The target is NsrR, a helix-turn-helix transcriptional repressor from Eubacteriales; the sequence shown may be a single domain of it.

Target sequence: MLISRQSDYAVRVVRALSDMQIHSAVEIESRENVTVAFSYKILKKLEKAGIVNAIRGANGGYKLSKGCNEFTLFDIISAVDDDFIINECMHDGYICNSRCDSECLVHKELCRIQSVLINELKSKTMAEVLEWR

Starting 94-residue minibinder: SGKERMAEALARDAKRAVENGDEELIENVLEVLFDHPELIEILANFVRKIESKEMRRKIAEALIKFGKKVAKRRGPEAKGALEKLLKEMRKILQ

The two are predicted to dock like this:
Amino acid sequence: MLISRQSDYAVRVVRALSDMQIHSAVEIESRENVTVAFSYKILKKLEKAGIVNAIRGANGGYKLSKGCNEFTLFDIISAVDDDFIINECMHDGYICNSRCDSECLVHKELCRIQSVLINELKSKTMAEVLEWR
Amino acid sequence: SGKERMAEALARDAKRAVENGDEELIENVLEVLFDHPELIEILANFVRKIESKEMRRKIAEALIKFGKKVAKRRGPEAKGALEKLLKEMRKILQ
């Protein structure tokens, strides 16, 4: 699937934290129907990427470390998805088993499309994505 | 307590994983347990409270099977948490 389950859940976790308050993984489950086990994994990756802070203590949990105007869908997806690519031939170290006497033109076109997709994911802040009327 | 709420939620996640055949979910439960081994005994207590003997057995068997897989991936430092997990799951299977 182009957007992984983990990336989908990561966006939901960020949405649950978009009020800039501290929430536990159990509270995030309540708000967004993401299992505690998935949200724990996601929150660790988001923390490593500098998008959330873990808050210790009896009333601890997680909070966004920066406002939704400071990061994009791409930042969230890249924090949790190590392999965000359109096609397998775009992996580092891929060896194409097709015989060609020149540069693979299909690979070139897929790289172009990947760049367009990445640029679109970078084009709006999460604040713009989550804007309400 | 926060530990008890977390362990209870993880036990529900394990049950959902077994019901749905969701291997990614059960592995995520185990990653939490290996990061926080103190939750293992608390989770086992919540699994014992599940009314269905068959469901208790399926959860314990899944946690053993996937626990060994996750422990192998994490390396030798996971040995203590794995032993604690196996001990608790064997009690459930008796």
């Amino acid at each position: 699937m182009l957007i992984s389950r983990q990336s989908d859940y990561a966006v939901r976790v960020v949405r649950a934290l978009s009020d800039m308050q501290i929430h536990s993984a159990v509270e995030i489950e309540s708000r967004e129907n993401v299992t505690v086990a998935f949200s724990y994994k996601i929150l660790k990756k988001l923390e490593k990427a500098g998008i959330v802070n873990a808050i210790r203590g009896a009333n601890g949990g997680y909070k966004l470390s920066k406002g939704c105007n400071e990061f994009t869908l791409f930042d969230i997806i890249s924090a949790v998805d190590d392999d965000f690519i359109i096609n397998e031939c775009m992996h580092d170290g891929y060896i194409c088993n097709s015989r060609c006497d020149s540069e693979c033109l299909v690979h070139k076109e897929l790289c172009r499309i990947q760049s367009v997709l990445i640029n679109e994911l970078k084009s709006k802040t999460m604040a713009e994505v989550l804007e309400w009327r | 307590s926060g530990k008890e709420r977390m362990a209870e939620a993880l036990a529900r996640d394990a049950k959902r994983a077994v019901e749905n055949g969701d291997e990614e979910l059960i592995e995520n439960v185990l990653e939490v347990l290996f990061d926080h081994p103190e939750l293992i005994e608390i989770l086992a207590n919540f699994v014992r409270k599940i009314e269905s003997k068959e469901m208790r057995r399926k959860i314990a068997e899944a946690l053993i099977k996937f626990g060994k897989k996750v422990a192998k991936r994490r390396g030798p430092e996971a040995k203590g948490a794995l032993e604690k997990l196996l001990k608790e799951m064997r009690k459930i299977l008796q």

The site is mostly helical. Target residues V26, T35, V36, A37, F38 and Y40 form an uncharged surface, accompanied by the charged R5, E29, K41 and K44. The binder faces it with its first two helices and the adjoining loops.

All structures and binding effects here are computed, not measured in a laboratory. Each trial changes the parent sequence, meaning the best binder so far, and its changes are dropped unless it beats that parent.

## Trial 1

What do E24→S + N28→S do in the binder's second helix?

Prediction: They are expected to hurt binding. Both serines keep the existing packing, against target F38 from position 24 and target A37 and F38 from position 28. Uncharged S24, however, cannot replace the salt bridge to target R5, a plausible source of the loss.

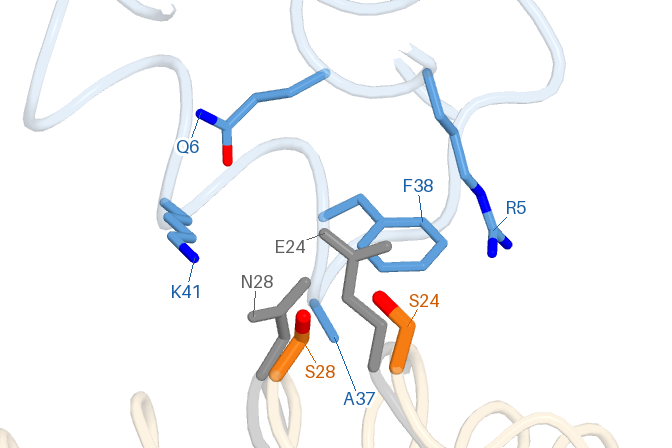
E24→S + N28→S near target R5, A37 and F38, with old side chains gray, new ones orange and target residues blue. These views use one predicted model apiece and draw its polar contacts as dashes; only those that persist from model to model count as bonds in the text.

## Trial 2

How does the binder fare with M6→L + D22→N?

Prediction: The predicted effect is strongly negative. In the first helix, L6 only grazes target V36, which methionine packed against. In the loop, N22 keeps aspartate's shape but lacks its charge, and the salt bridge to target R5 disappears. Binder D13 also leaves target T35. Either change could be responsible.

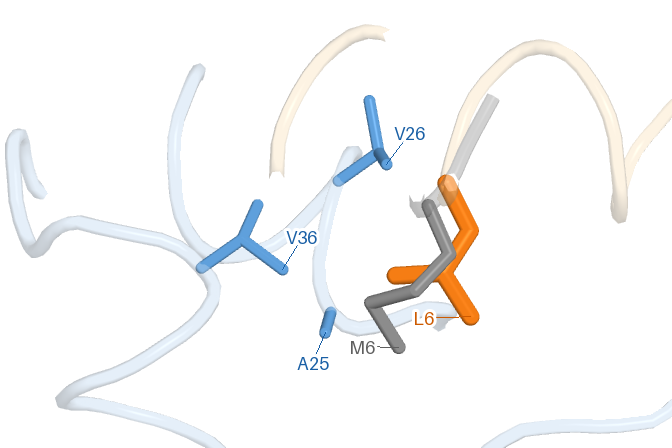
M6→L beside target V26 and V36.

## Trial 3

What follows from R5→E + N28→A + V32→M?

Prediction: The trio is predicted to boost binding and becomes the parent sequence. Binder E5 settles against target V26, which arginine scarcely reached. A28 keeps the contacts with target A37 and F38 using a small, helix-friendly side chain. The longer M32 spans target V36 and Y40, where valine met only Y40, although binder M6 loses its packing on V36. Better nonpolar coverage may explain the gain, but no single change can claim it.

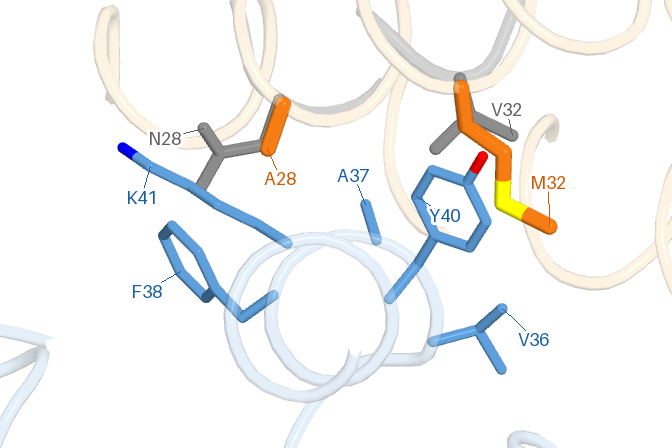
N28→A + V32→M with target V36, A37, F38 and Y40.

## Trial 4

What happens with L25→E + A28→S in the second helix?

Prediction: Affinity is expected to fall sharply. E25 still lies against target T35 and F38, and adds a hydrogen bond to T35 and a salt bridge to target R5. But S28 loses target F38, and binder D13 stops packing on target A37. The new bonds may not repay the cost of shielding polar groups from water where leucine and alanine sat.

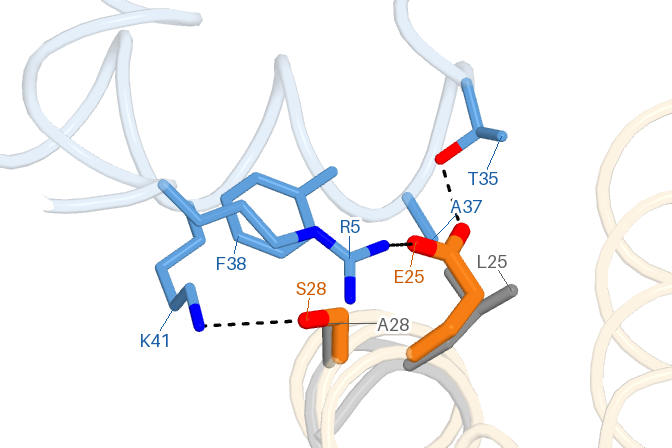
L25→E + A28→S near target R5, T35, A37 and F38.

## Trial 5

How do A28→V + M32→L compare with the parent sequence?

Prediction: The expected effect is about neutral. V28 retains target A37 and F38 and reaches K41, while L32 keeps target Y40 and exchanges V36 for A37. Binder M6 picks up Y40, but binder D35 loses its hydrogen bond and packing there, and binder V29 leaves A37. These nonpolar swaps seem to balance out.

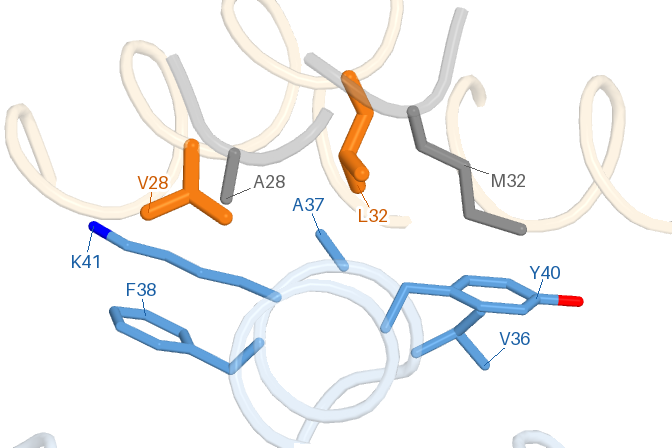
A28→V + M32→L among target V36, A37, F38, Y40 and K41.

## Trial 6

What is the effect of L10→G + E24→P + A28→S?

Prediction: The variant is inferior by the score. G10 has no side chain to cover target A37 as leucine did, and P24 keeps target F38 but forfeits the salt bridge to target R5. S28 preserves alanine's contacts, while binder E5 slips off target V26. Glycine and proline may also weaken their helices.

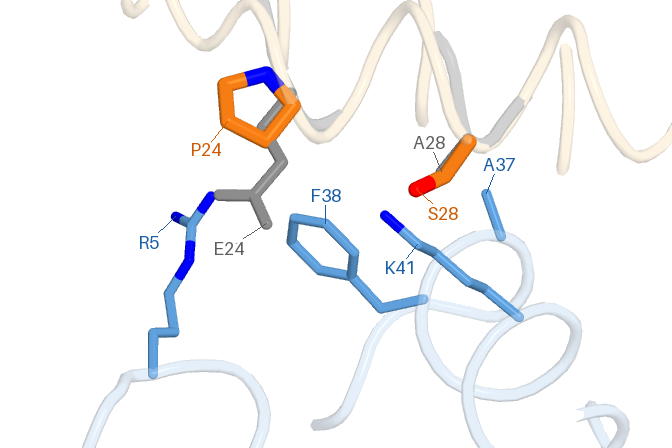
A28→S + E24→P near target R5, A37 and F38.

## Trial 7

Where do L10→Q + R16→E + H36→Y leave the binder?

Prediction: They are predicted to diminish binding. Polar Q10 only brushes target V36 and A37, giving up leucine's packing on A37. E16 largely loses arginine's contact with target T35. Binder Y36 rests on target Y40 without histidine's hydrogen bond. Binder M6 regains target V36, apparently too little compensation.

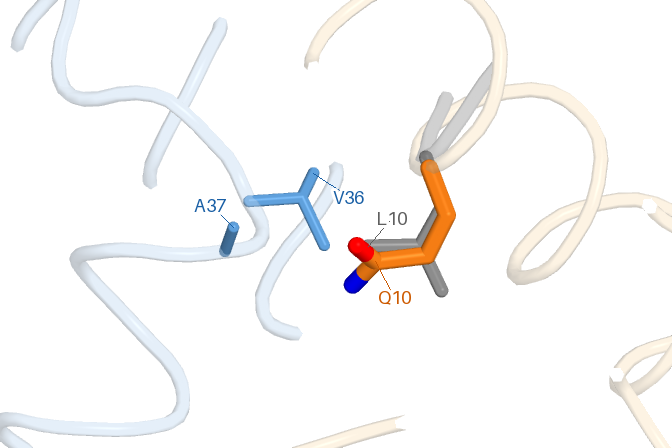
L10→Q beside target V36 and A37.

## Trial 8

What comes of M6→D + R16→Q in the first helix?

Prediction: The pair is expected to enhance affinity and is carried into the parent sequence. Position 6 trades a faint contact with target V36 for a faint one with V26, and Q16 hardly meets target T35, which arginine packed against. The contacts do not explain the gain. A more negative binder might suit the site's basic residues, but that is conjecture.

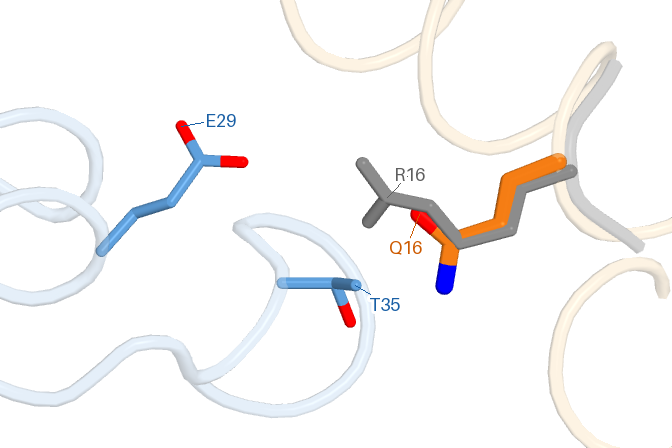
R16→Q near target E29 and T35.

## Trial 9

How does the binder respond to A28→D + E51→D + I64→V?

Prediction: The predicted effect is negative. D28 keeps target A37 and forms a salt bridge with target K41, yet binder positions 24, 25 and 28 all lose target F38, and binder D22 parts from target R5. Positions 51 and 64 make no lasting target contact before or after, so the charge beside F38 is the likeliest cause.

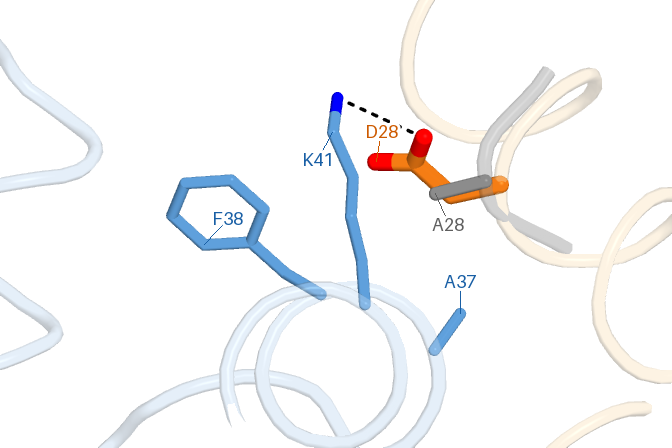
A28→D with target A37, F38 and K41.

## Trial 10

What do D13→Q + D22→N + A28→L bring?

Prediction: They are expected to hurt binding badly. Aspartate at binder position 13 hydrogen-bonds to the backbone of target V36 and A37, despite lying near the like-charged target E29. Q13 bonds to E29 but keeps only the A37 backbone bond. N22 again loses target R5. Bulky L28 reaches target K41 and may displace its neighbors, since binder E24 and L25 lose target F38 and L25 also leaves T35.

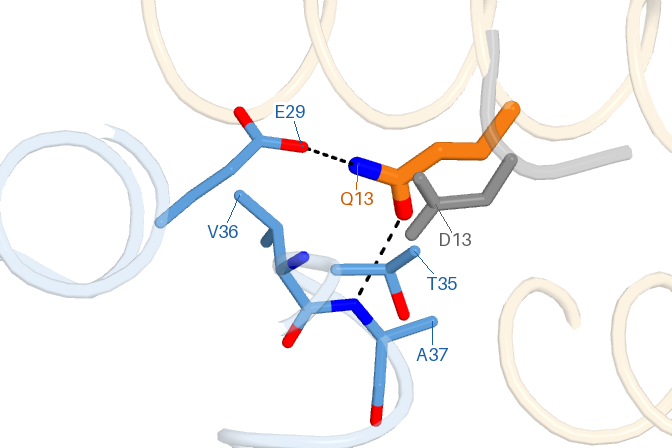
D13→Q beside target E29, T35, V36 and A37.

## Trial 11

What results from E4→D + E5→A + E31→D?

Prediction: Computed binding is essentially unchanged. Binder positions 4 and 31 stay acidic and still have no stable target contact. A5 gives up most of glutamate's packing on target V26, which suggests that this contact contributes little.

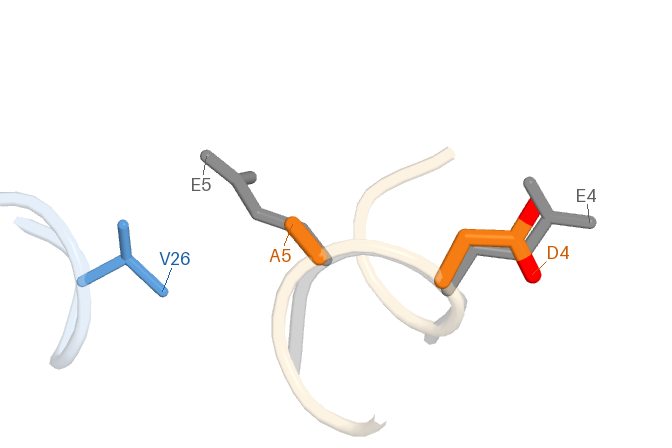
E5→A + E4→D, shown with target V26.

## Trial 12

What happens with A9→V + L25→P?

Prediction: Binding is predicted to diminish greatly, and no reliable pose emerges, so the new contacts are unknown. In the parent sequence, A9 sits against target V36 and L25 against target T35 and F38. Branched valine may crowd the first spot, while proline removes leucine's reach and could distort the second helix.

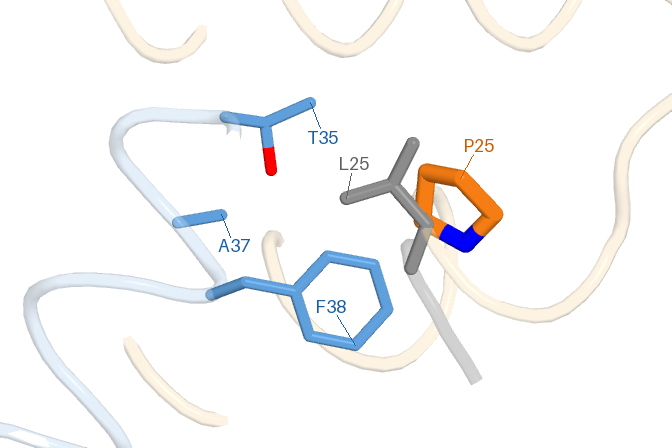
L25→P with target T35, A37 and F38.

## Trial 13

How do L10→Y + E24→D + M32→F perform?

Prediction: The set is expected to reduce affinity. Y10 extends from target A37 to V36 and Y40 and bonds to the V36 backbone, and D24 retains glutamate's contacts. However, F32 keeps only Y40 and loses V36. Binder H36 loses its bond to Y40, while binder E5 and V29 leave target V26 and A37, respectively. The two rings may be too bulky for the existing fit.

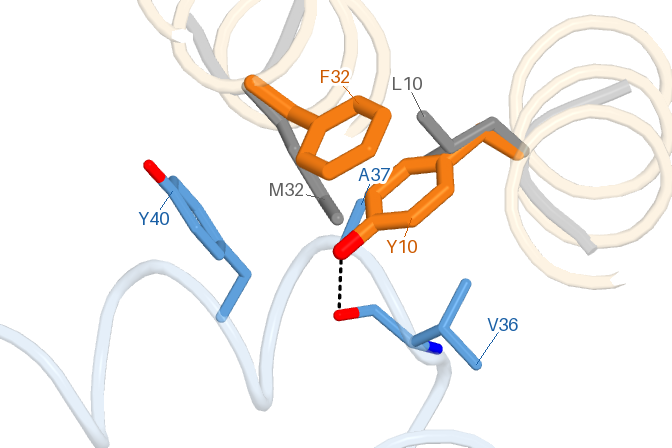
L10→Y + M32→F beside target V36, A37 and Y40.

## Trial 14

What is the outcome of A28→D + M32→V?

Prediction: This pair is far inferior by the score. As in trial 9, D28 pairs with target K41 while the second helix loses target F38 and binder D22 loses target R5. The shorter V32 also gives up target V36, which may deepen the loss. New contacts from binder D6 to target Y40 and binder L10 to V36 do not appear to offset this.

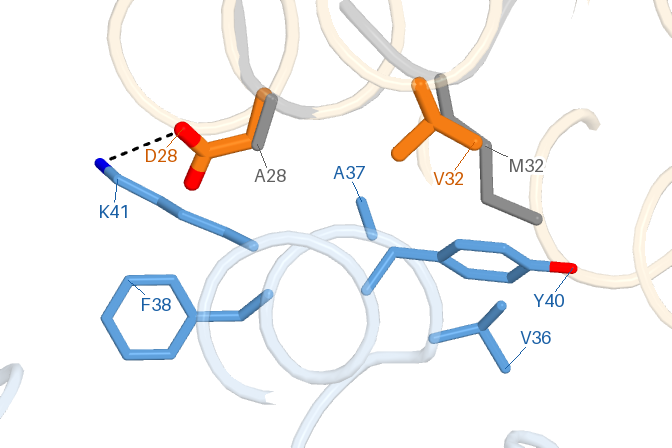
A28→D + M32→V among target V36, A37, F38, Y40 and K41.

## Trial 15

How does the first helix take E5→I + D13→W?

Prediction: The predicted effect is severely negative, with no dependable placement on the target. Position 5, which meets target V26, accepted alanine earlier, so suspicion falls on position 13. Tryptophan is much larger than aspartate and cannot accept its hydrogen bonds from the backbone of target V36 and A37.

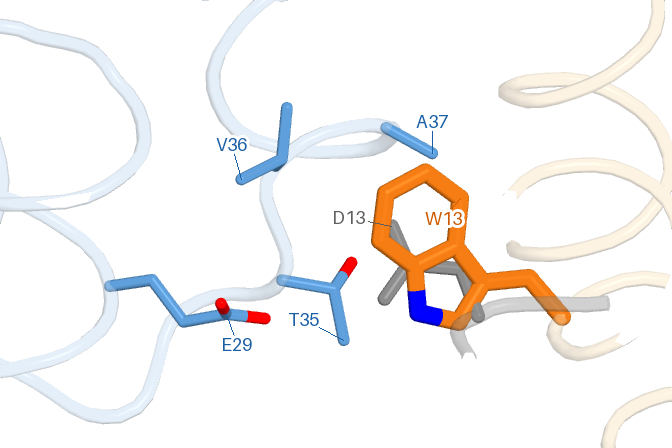
D13→W with target E29, T35, V36 and A37.

## Trial 16

What do D6→E + A9→E + M32→Q do?

Prediction: They are expected to reduce affinity substantially. E9 keeps target V36 but brings a negative charge near target E29, and binder R12 loses its salt bridge to E29, suggesting repulsion. Q32 exchanges V36 packing for a hydrogen bond to target K44. E6 moves from grazing target V26 to packing on Y40, while binder D35 loses its bond and packing there.

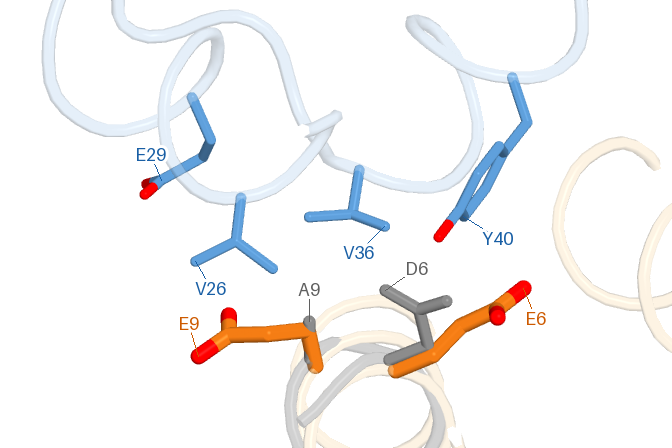
A9→E + D6→E near target V26, E29, V36 and Y40.

## Trial 17

What follows from D13→M + E24→L?

Prediction: A steep drop in binding is predicted, and the pose is too uncertain to read. Both changes replace a carboxylate with a nonpolar side chain. M13 presumably loses the bonds to the backbone of target V36 and A37, and L24 cannot form a salt bridge with target R5.

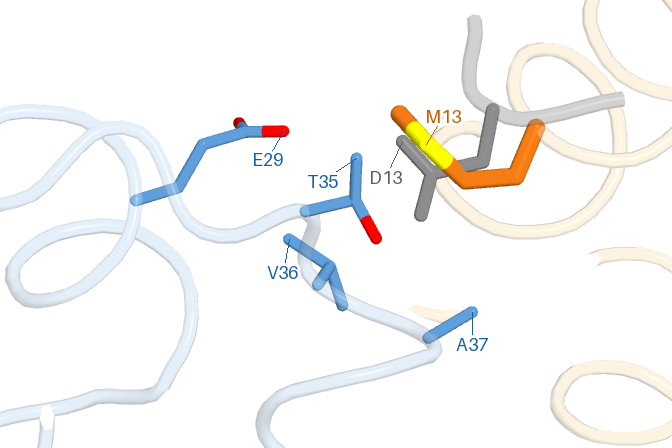
D13→M with target E29, T35, V36 and A37.

## Trial 18

How does the binder fare with A9→K + A28→E?

Prediction: The pair is expected to hurt binding greatly, leaving no trustworthy pose. Although lysine and glutamate could in principle pair with target E29 and K41, the alanines they replace lie against target V36, A37 and F38. Long, charged side chains probably fit these nonpolar spots poorly.

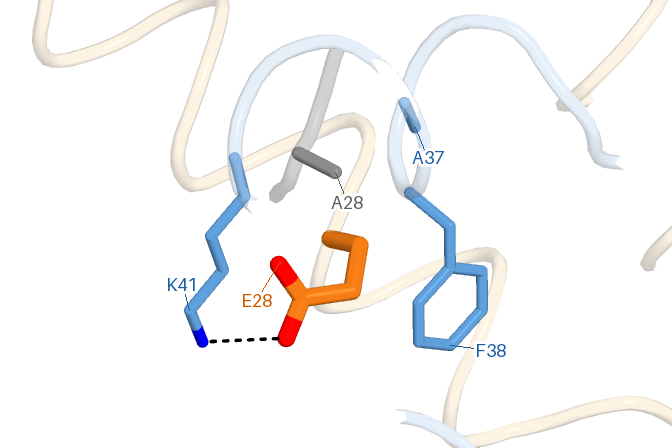
A28→E with target A37, F38 and K41.

## What the predictions favor

The best design overall comes from trial 8. It carries R5→E + M6→D + R16→Q + N28→A + V32→M, has a confidently modelled interface, and is predicted to bind better than the starting binder.

Final sequence: SGKEEDAEALARDAKQAVENGDEELIEAVLEMLFDHPELIEILANFVRKIESKEMRRKIAEALIKFGKKVAKRRGPEAKGALEKLLKEMRKILQ

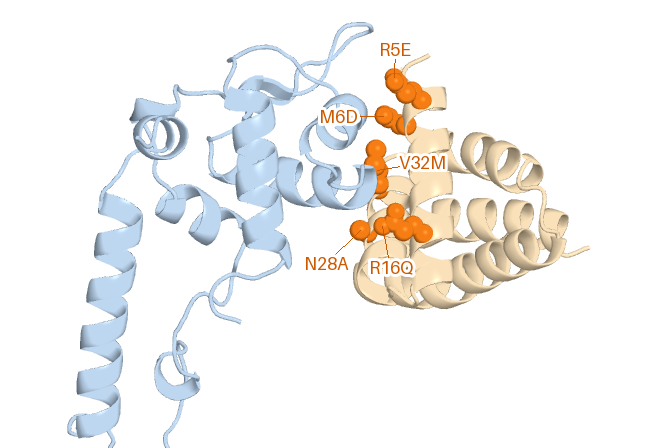
The final complex, with the target pale blue, the binder pale orange and side chains that differ from the start as orange spheres.

Every trial combines changes, so preferences at single positions are inferences. The predictions favor a close nonpolar fit over target T35, V36, A37, F38 and Y40. On the binder, that means alanine at 9, leucine at 10 and 25, a small nonpolar residue at 28 and methionine at 32. Valine at 28 with leucine at 32 does about as well.

Around this core, they favor binder D13 bonding to the backbone of target V36 and A37, and acidic residues at 22 and 24 facing target R5. The best design also pairs binder R12 with target E29, holds target Y40 with binder D35 and H36, and links D35 to target K44. Binder positions 4, 5 and 31 appear more forgiving.

The predictions argue against replacing D13, neutralizing 22 or 24, placing charges at 9, 25 or 28, adding aromatic bulk at 10 and 32, and putting glycine or proline in the contact helices. A new salt bridge or hydrogen bond does not appear to pay when it costs the existing packing.